# Mutational analysis of a minibinder against a HicA family toxin

The target was a type II toxin-antitoxin system HicA family toxin from Hyphomicrobiales.

Target sequence: MGKTIEKMRANPKADWRIRDVEKACREAGAKFAAPPGGGSHFYVKMDGKRDRLTVPAHKPIKPHYIRQLIRYLQNPDTEL

Starting binder: DIERLMRLLDKLDKIPMPKSMKKLIKKIKKAAKKGDYDKAERIANRFYRAINKLASKASSKAEFKTVNKIADLAEEVFDEIEEMLEQ

This is the structural model for those sequences.
């Protein structure tokens, strides 16, 4: 669907940064927020999903988190 | 190394969290002591999903700060397990 997500799917091991996660969320219509109490994990929320997704801002963002982000944003009936 | 993984899991166990999540920490430790790092990784993924549920219920700054502490240590646990799997 989104350009950034397609690039992430093609290469989850690339040098993805928290800014790229924000862009992917924007393209997918998901909310992207810094943690209210501070910290290194950002929150993603998509309407219709039960849970938030936590994503570390530590660079580089490991492929494990990129793959979880792709699953979260692309499939409303995908298990996390 | 296994000693560092155990220290990280012990730090994680000191943070307030639901009992079900504490049980997952114990299961990760048990799998890792047996050298079953594939199992340890699967349980760590269950723990990550539990973090996301905890984050969804959080409403105060203190609750979000606790979630972030848990998530930071869990990230380090994942890193150690992944290193052991590379061997």
């Amino acid at each position: 669907m989104g350009k950034t997500i397609e690039k992430m799917r093609a290469n989850p091991k690339a040098d993805w940064r928290i800014r790229d996660v924000e862009k992917a969320c924007r393209e997918a219509g998901a909310k992207f927020a810094a943690p209210p109490g501070g910290g290194s994990h950002f929150y993603v929320k998509m309407d219709g999903k039960r849970d938030r997704l936590t994503v570390p801002a530590h660079k580089p963002i490991k492929p494990h988190y990129i793959r979880q982000l792709i699953r979260y944003l692309q499939n409303p009936d995908t298990e996390l | 190394d296994i000693e560092r993984l155990m220290r990280l899991l012990d730090k994680l166990d000191k943070i307030p969290m639901p009992k079900s999540m504490k049980k997952l920490i114990k299961k990760i430790k048990k799998a890792a002591k047996k050298g079953d790092y594939d199992k340890a990784e699967r349980i760590a993924n269950r723990f990550y999903r539990a973090i996301n549920k905890l984050a969804s219920k959080a409403s105060s700054k203190a609750e979000f700060k606790t979630v972030n502490k848990i998530a930071d240590l869990a990230e380090e646990v994942f890193d150690e397990i992944e290193e052991m799997l590379e061997q």

All structures and changes in binding described here were predicted, not measured.

## Round 1: R49M

Computed binding fell sharply with R49M, in the binder's third helix. The arginine had made no stable contact with the target, yet the methionine variant could not be placed reliably. The contacts did not explain this loss.

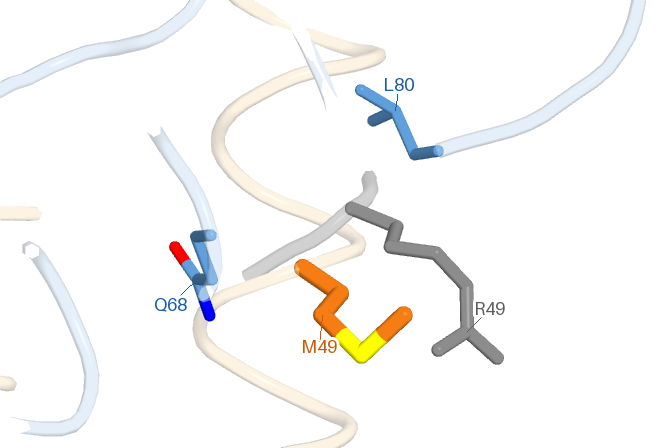
R49M near target Q68 and L80, with the old side chain in gray, the new one in orange and target residues in blue. Here and below, any dashes link polar atoms that lie close in one sampled model; the text goes by what most predictions agree on, which may be fewer bonds.

## Round 2: Y48D/I51L

The third-helix pair Y48D/I51L lowered computed binding. Binder Y48 had rested against target L53, Y65 and Q68 and hydrogen-bonded to the T54 backbone, whereas I51 only grazed T54. The variant's placement was uncertain. A short, charged aspartate would be expected to replace the ring poorly, although neither mutation was tested alone.

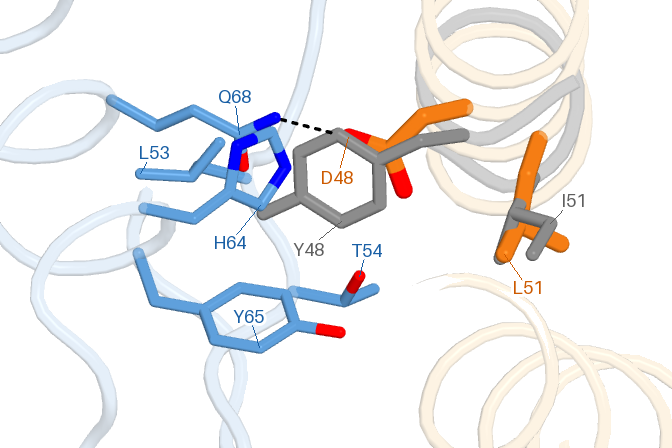
Y48D/I51L beside target L53, T54, H64, Y65 and Q68.

## Round 3: K53R/D79S

With K53R/D79S, computed binding went up, and both mutations were carried forward. In the third helix, K53 had lain near the like charge of target R50; the arginine lightly touched the acidic target D51. In the fourth, serine gave up the salt bridge from D79 to target K62, while binder F64 gained contact with target P35. A better electrostatic setting at position 53 may have helped, but the two effects could not be separated.

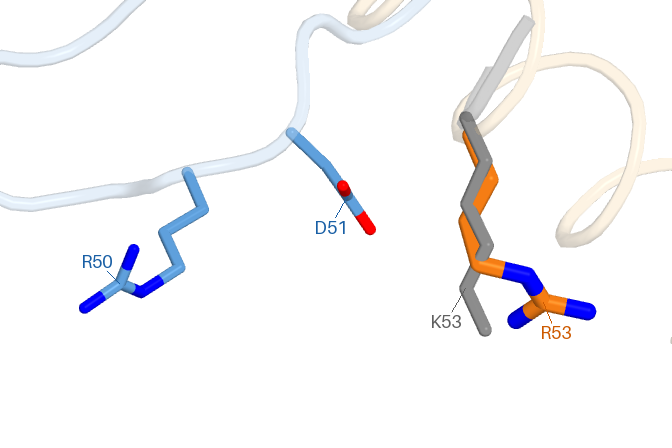
K53R beside target R50 and D51.

## Round 4: V67I/E75V

V67I/E75V, in the fourth helix, brought computed binding down from the best design so far. Either residue at position 67 merely brushed target Y43. Binder E75 had lain against target P56, H58 and Y65 and hydrogen-bonded to H58. Valine kept P56 and Y65 but lost H58, plausibly because it is short and nonpolar.

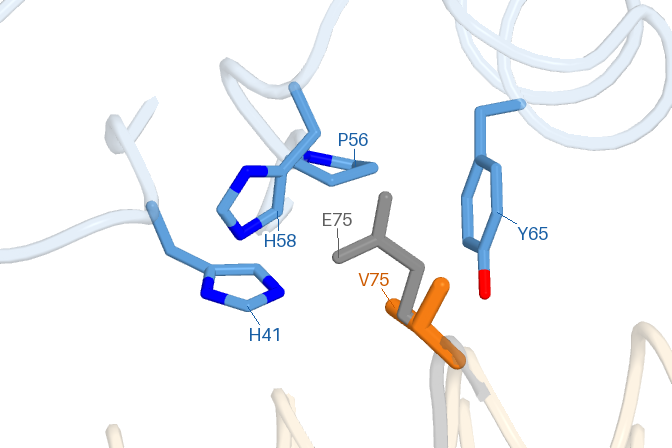
E75V among target H41, P56, H58 and Y65.

## Round 5: D72N/E75T

A large drop in computed binding followed D72N/E75T. Binder D72 had hydrogen-bonded to target S40 and H41, and E75 to target H58. No dependable arrangement emerged for the variant. Both mutations removed a negative charge from the fourth helix, and either could have been responsible.

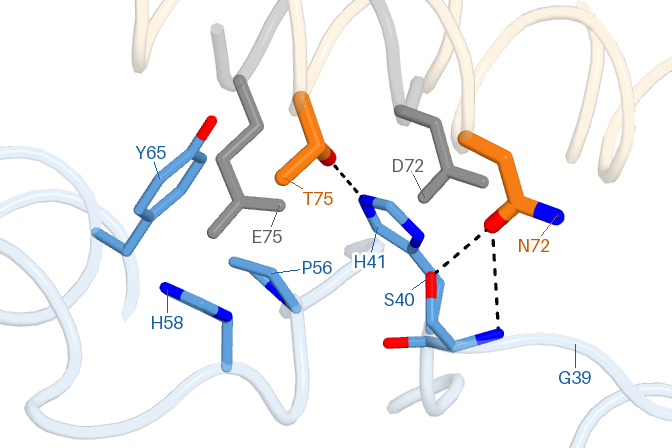
D72N/E75T near target S40, H41, P56, H58 and Y65.

## Round 6: D72H

Computed binding went down with D72H. The histidine only skimmed target S40 and H41, without the aspartate's hydrogen bonds, and binder N45 lost its bond to target H64. The ring was probably a poorer partner than a carboxylate for these polar residues.

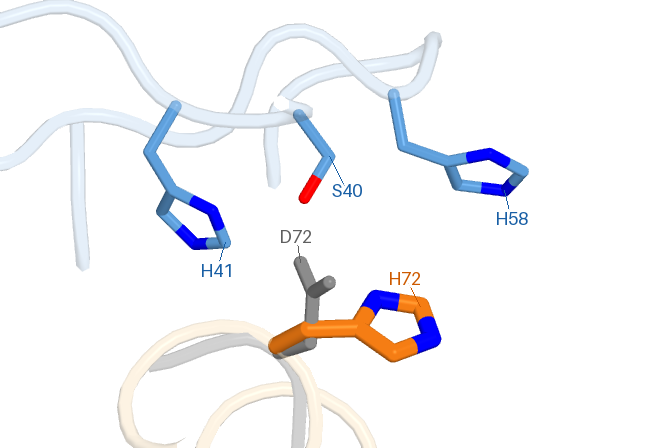
D72H beside target S40, H41 and H58.

## Round 7: D72E

D72E raised computed binding and joined the best design so far. Glutamate bonded to both the side chain and backbone of target S40 and lay against S40 and H41, though the hydrogen bond to H41 was lost. Binder F64 and N68 gained hydrogen bonds to target Y43, while F64 left P35. The extra methylene apparently let the same charge reach a more favorable position.

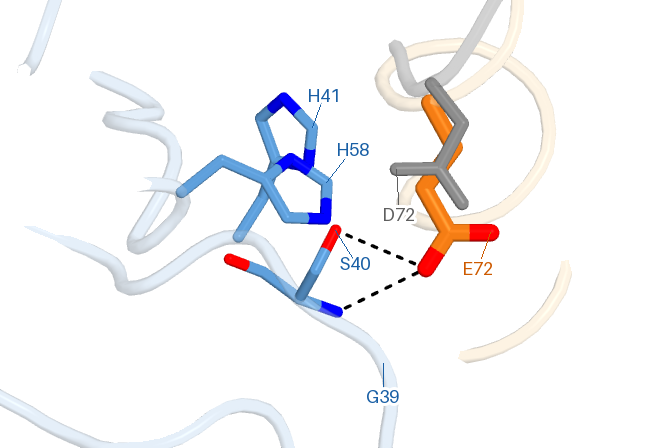
D72E beside target G39, S40, H41 and H58.

## Round 8: Y48I/N52Q

Y48I/N52Q sent computed binding steeply down. Binder N52 had contacted target R52 and L53 and hydrogen-bonded to the backbone and side chain of T54, on the strand also engaged by binder Y48. The variant's position was unresolved. Removing the tyrosine or lengthening the amide could each have disturbed this closely spaced bonding.

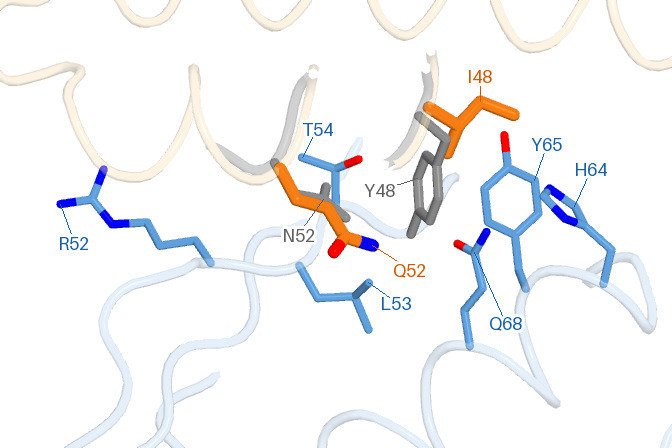
Y48I/N52Q near target R52, L53, T54, Y65 and Q68.

## Round 9: Y48W/E75R

Under Y48W/E75R, computed binding decreased greatly. No trustworthy model of the complex was obtained. Tryptophan enlarged the ring beside target L53 and Y65 and lacked tyrosine's hydroxyl, while arginine reversed the charge facing target H58. Either change might have been disruptive.

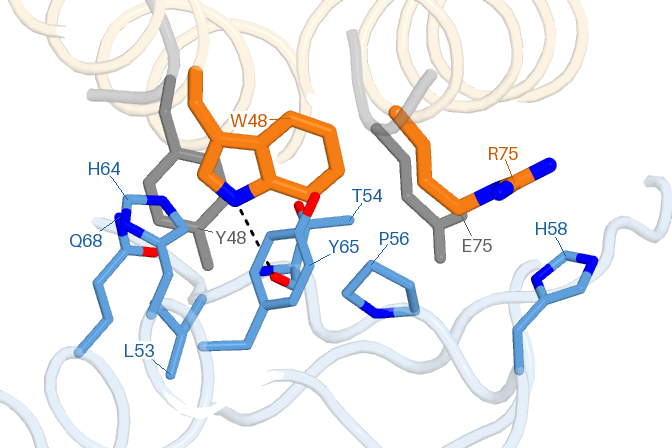
Y48W/E75R near target L53, T54, P56, H58 and Y65.

## Round 10: E75D

E75D alone cut computed binding severely. Aspartate hydrogen-bonded to target Y65 but lost glutamate's contacts with H41, P56 and H58. Further away, binder Y48 left target L53, and binder R53 lost a salt bridge that it had by then formed with target D51. Since the charge was unchanged, reach appeared to matter at position 75.

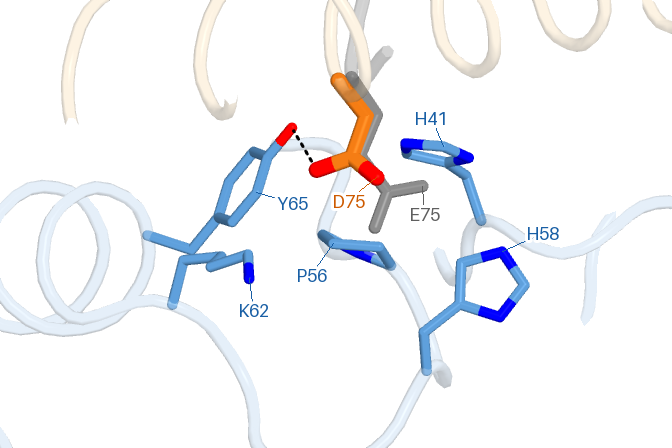
E75D among target H41, P56, H58, K62 and Y65.

## Round 11: I51N/F64W

Computed binding declined steeply with I51N/F64W. Asparagine lost the faint contact with target T54. In the fourth helix, tryptophan kept phenylalanine's neighbors, target P36, Y43 and R52, and added P35, but the backbone hydrogen bond to Y43 disappeared. Binder N68 also lost its hold on target G39 and S40. The larger ring may have displaced the helix, although I51N could have contributed.

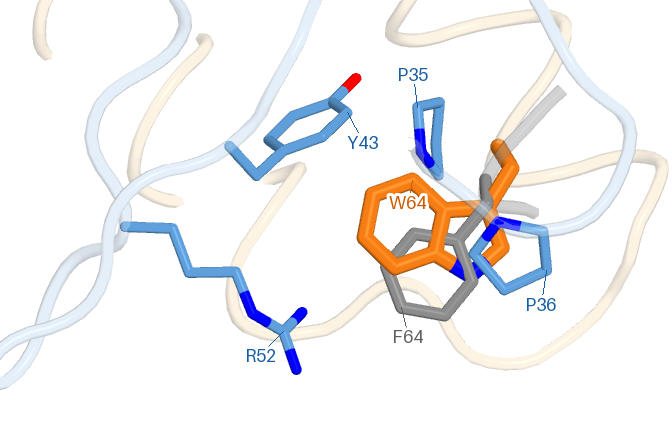
F64W among target P35, P36, Y43 and R52.

## Round 12: D1S/K19R

D1S/K19R increased computed binding, and both mutations were retained. Neither the binder's N-terminal residue nor position 19, in its second helix, touched the target consistently before or after. The contacts offered no explanation for the gain.

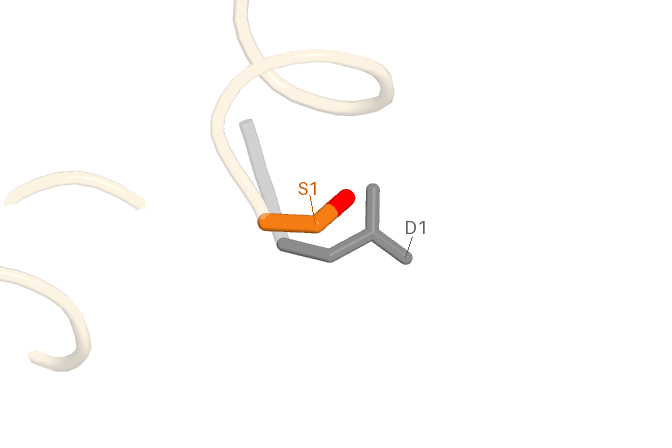
D1S, with no target residue close enough to be drawn.

## Round 13: K65R/E75D

Relative to the best design so far, K65R/E75D drove computed binding far down. Binder K65 had grazed the target loop at P36 and G37, and arginine settled against G37. D75 bonded to target Y65 and formed a salt bridge with K62, but again lost H41, P56 and H58. Given round 10, the shortened acid was the likely cause.

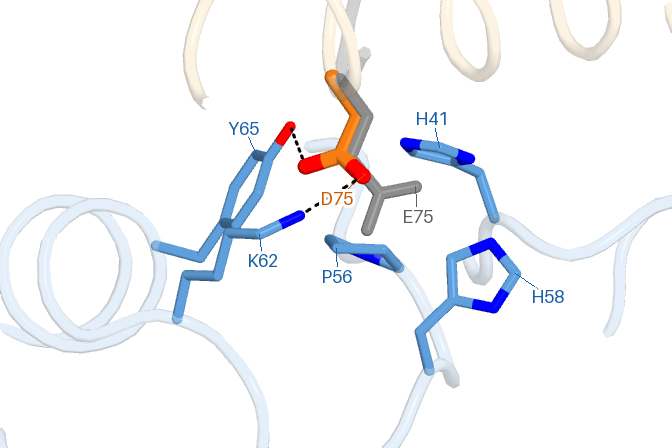
E75D near target H41, P56, H58, K62 and Y65.

## Round 14: S56G/N68D

Computed binding was lower with S56G/N68D. Glycine loosened the third helix's contact with target D51. In the fourth helix, D68 kept the bonds to the target S40 and H41 backbone but lost P35 and the hydrogen bond to Y43, and binder E72 let go of S40. Placing another acid one turn from E72 may have unsettled this network; new backbone bonds to target R52 evidently did not compensate.

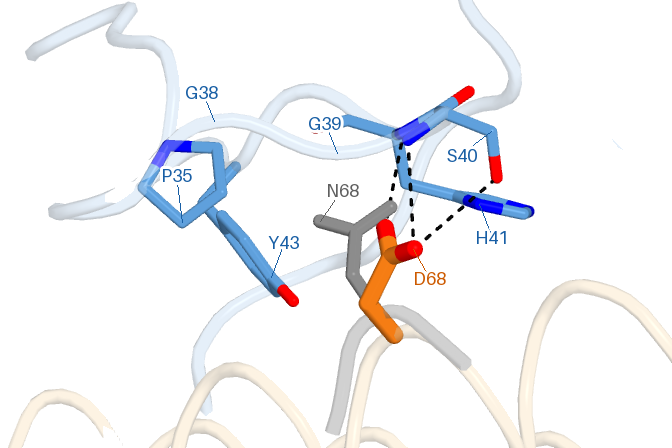
N68D beside target P35, G39, S40, H41 and Y43.

## Round 15: A71E/E75D

A71E/E75D produced a large fall in computed binding. Binder A71 had fitted against target H41, bonding to it through the backbone; glutamate exchanged that bond for one to target T54. D75 bonded to target H41 and Y65 but missed H58, and binder Y48 lost target L53, T54 and Q68. Because E75D was already costly alone, the effect of A71E remained unclear.

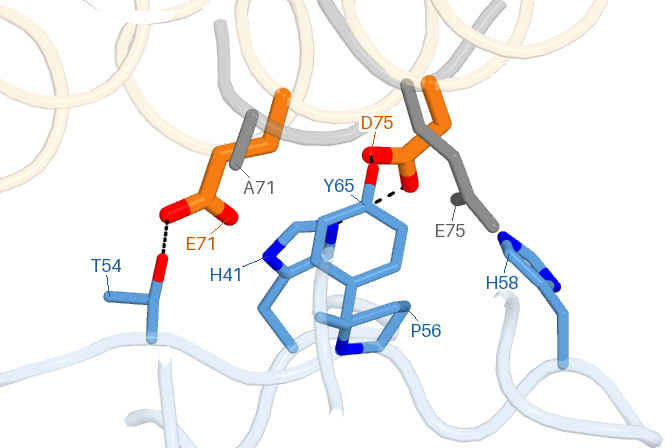
A71E/E75D near target H41, T54, P56, H58 and Y65.

## Round 16: Y48F/A55E

With Y48F/A55E, computed binding went far down. The variant could not be positioned with confidence. Phenylalanine lacked the hydroxyl for bonding to the target T54 backbone. Glutamate added bulk and charge where binder A55, also in the third helix, had nestled against target Y43 and made a backbone bond to R52. Either could account for the result.

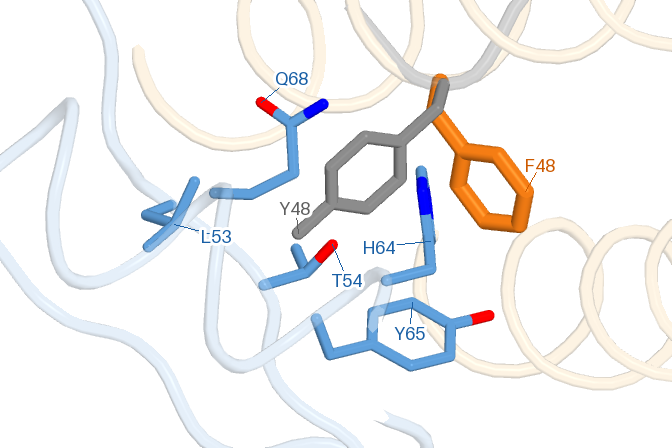
Y48F, with the variant laid onto the earlier design's pose, beside target L53, T54, Y65 and Q68.

## Round 17: Y48I/I51L

Computed binding dropped heavily with Y48I/I51L. Again, no reliable binding geometry was found. Isoleucine offered neither a ring for target L53, Y65 and Q68 nor a hydroxyl for T54, which probably mattered more than altering the marginal contact at binder position 51.

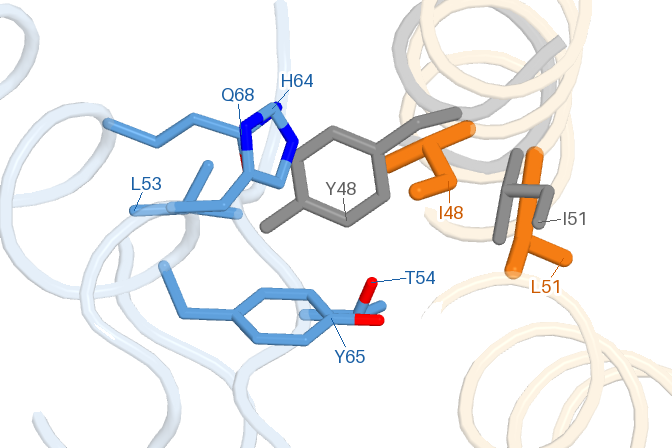
Y48I/I51L beside target L53, T54, H64, Y65 and Q68.

## Round 18: F78S

F78S reduced computed binding by a wide margin. Binder F78, in the fourth helix, had leaned on H64 in the target helix, whereas serine made no lasting contact. Binder Y48 also lost target L53 and Q68, and E75 lost H41, suggesting that the ring steadied the wider interface.

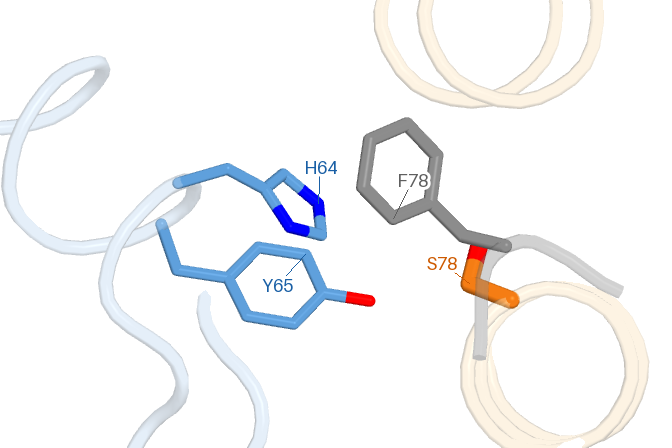
F78S beside target H64 and Y65.

## The final design and the target's preferences

The best design overall, reached in round 12, carried D1S/K19R/K53R/D72E/D79S. Its computed binding was far above that of the starting binder, and its interface was modelled with confidence.

Final binder: SIERLMRLLDKLDKIPMPRSMKKLIKKIKKAAKKGDYDKAERIANRFYRAINRLASKASSKAEFKTVNKIAELAEEVFSEIEEMLEQ

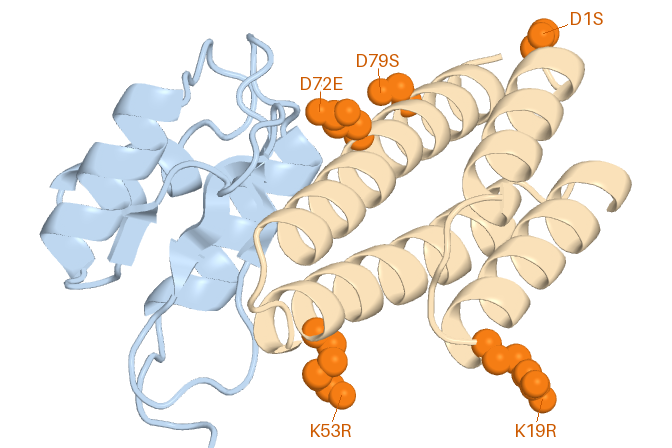
The final complex, with the target in pale blue, the binder in pale orange and side chains that differ from the start as orange spheres.

The binder's third and fourth helices carried the interface. The clearest preferences, each supported by a single mutation, lay in the fourth: the predictions favored glutamate at 72 for target S40, glutamate at 75 to reach target H58, and phenylalanine at 78 against target H64. The same helix presented F64 to target P36, Y43 and R52, N68 to the target backbone at S40 and H41, and the small A71 to H41.

In the third helix, the predictions favored keeping Y48 and N52, which hydrogen-bonded to target T54, with A55 against target Y43 and R53 paired with target D51. These preferences, like those at 64, 68 and 71, rested on combined mutations and were less certain, although every variant lacking Y48 fared worse. Binder R49 was also favored over methionine, despite lacking a stable contact.

Overall, the predictions favored aromatic rings against the target's helix and proline-containing loop, with polar side chains of the appropriate length between them. They argued against replacing Y48, shortening or neutralizing E75, putting histidine at 72, or removing the ring at 78.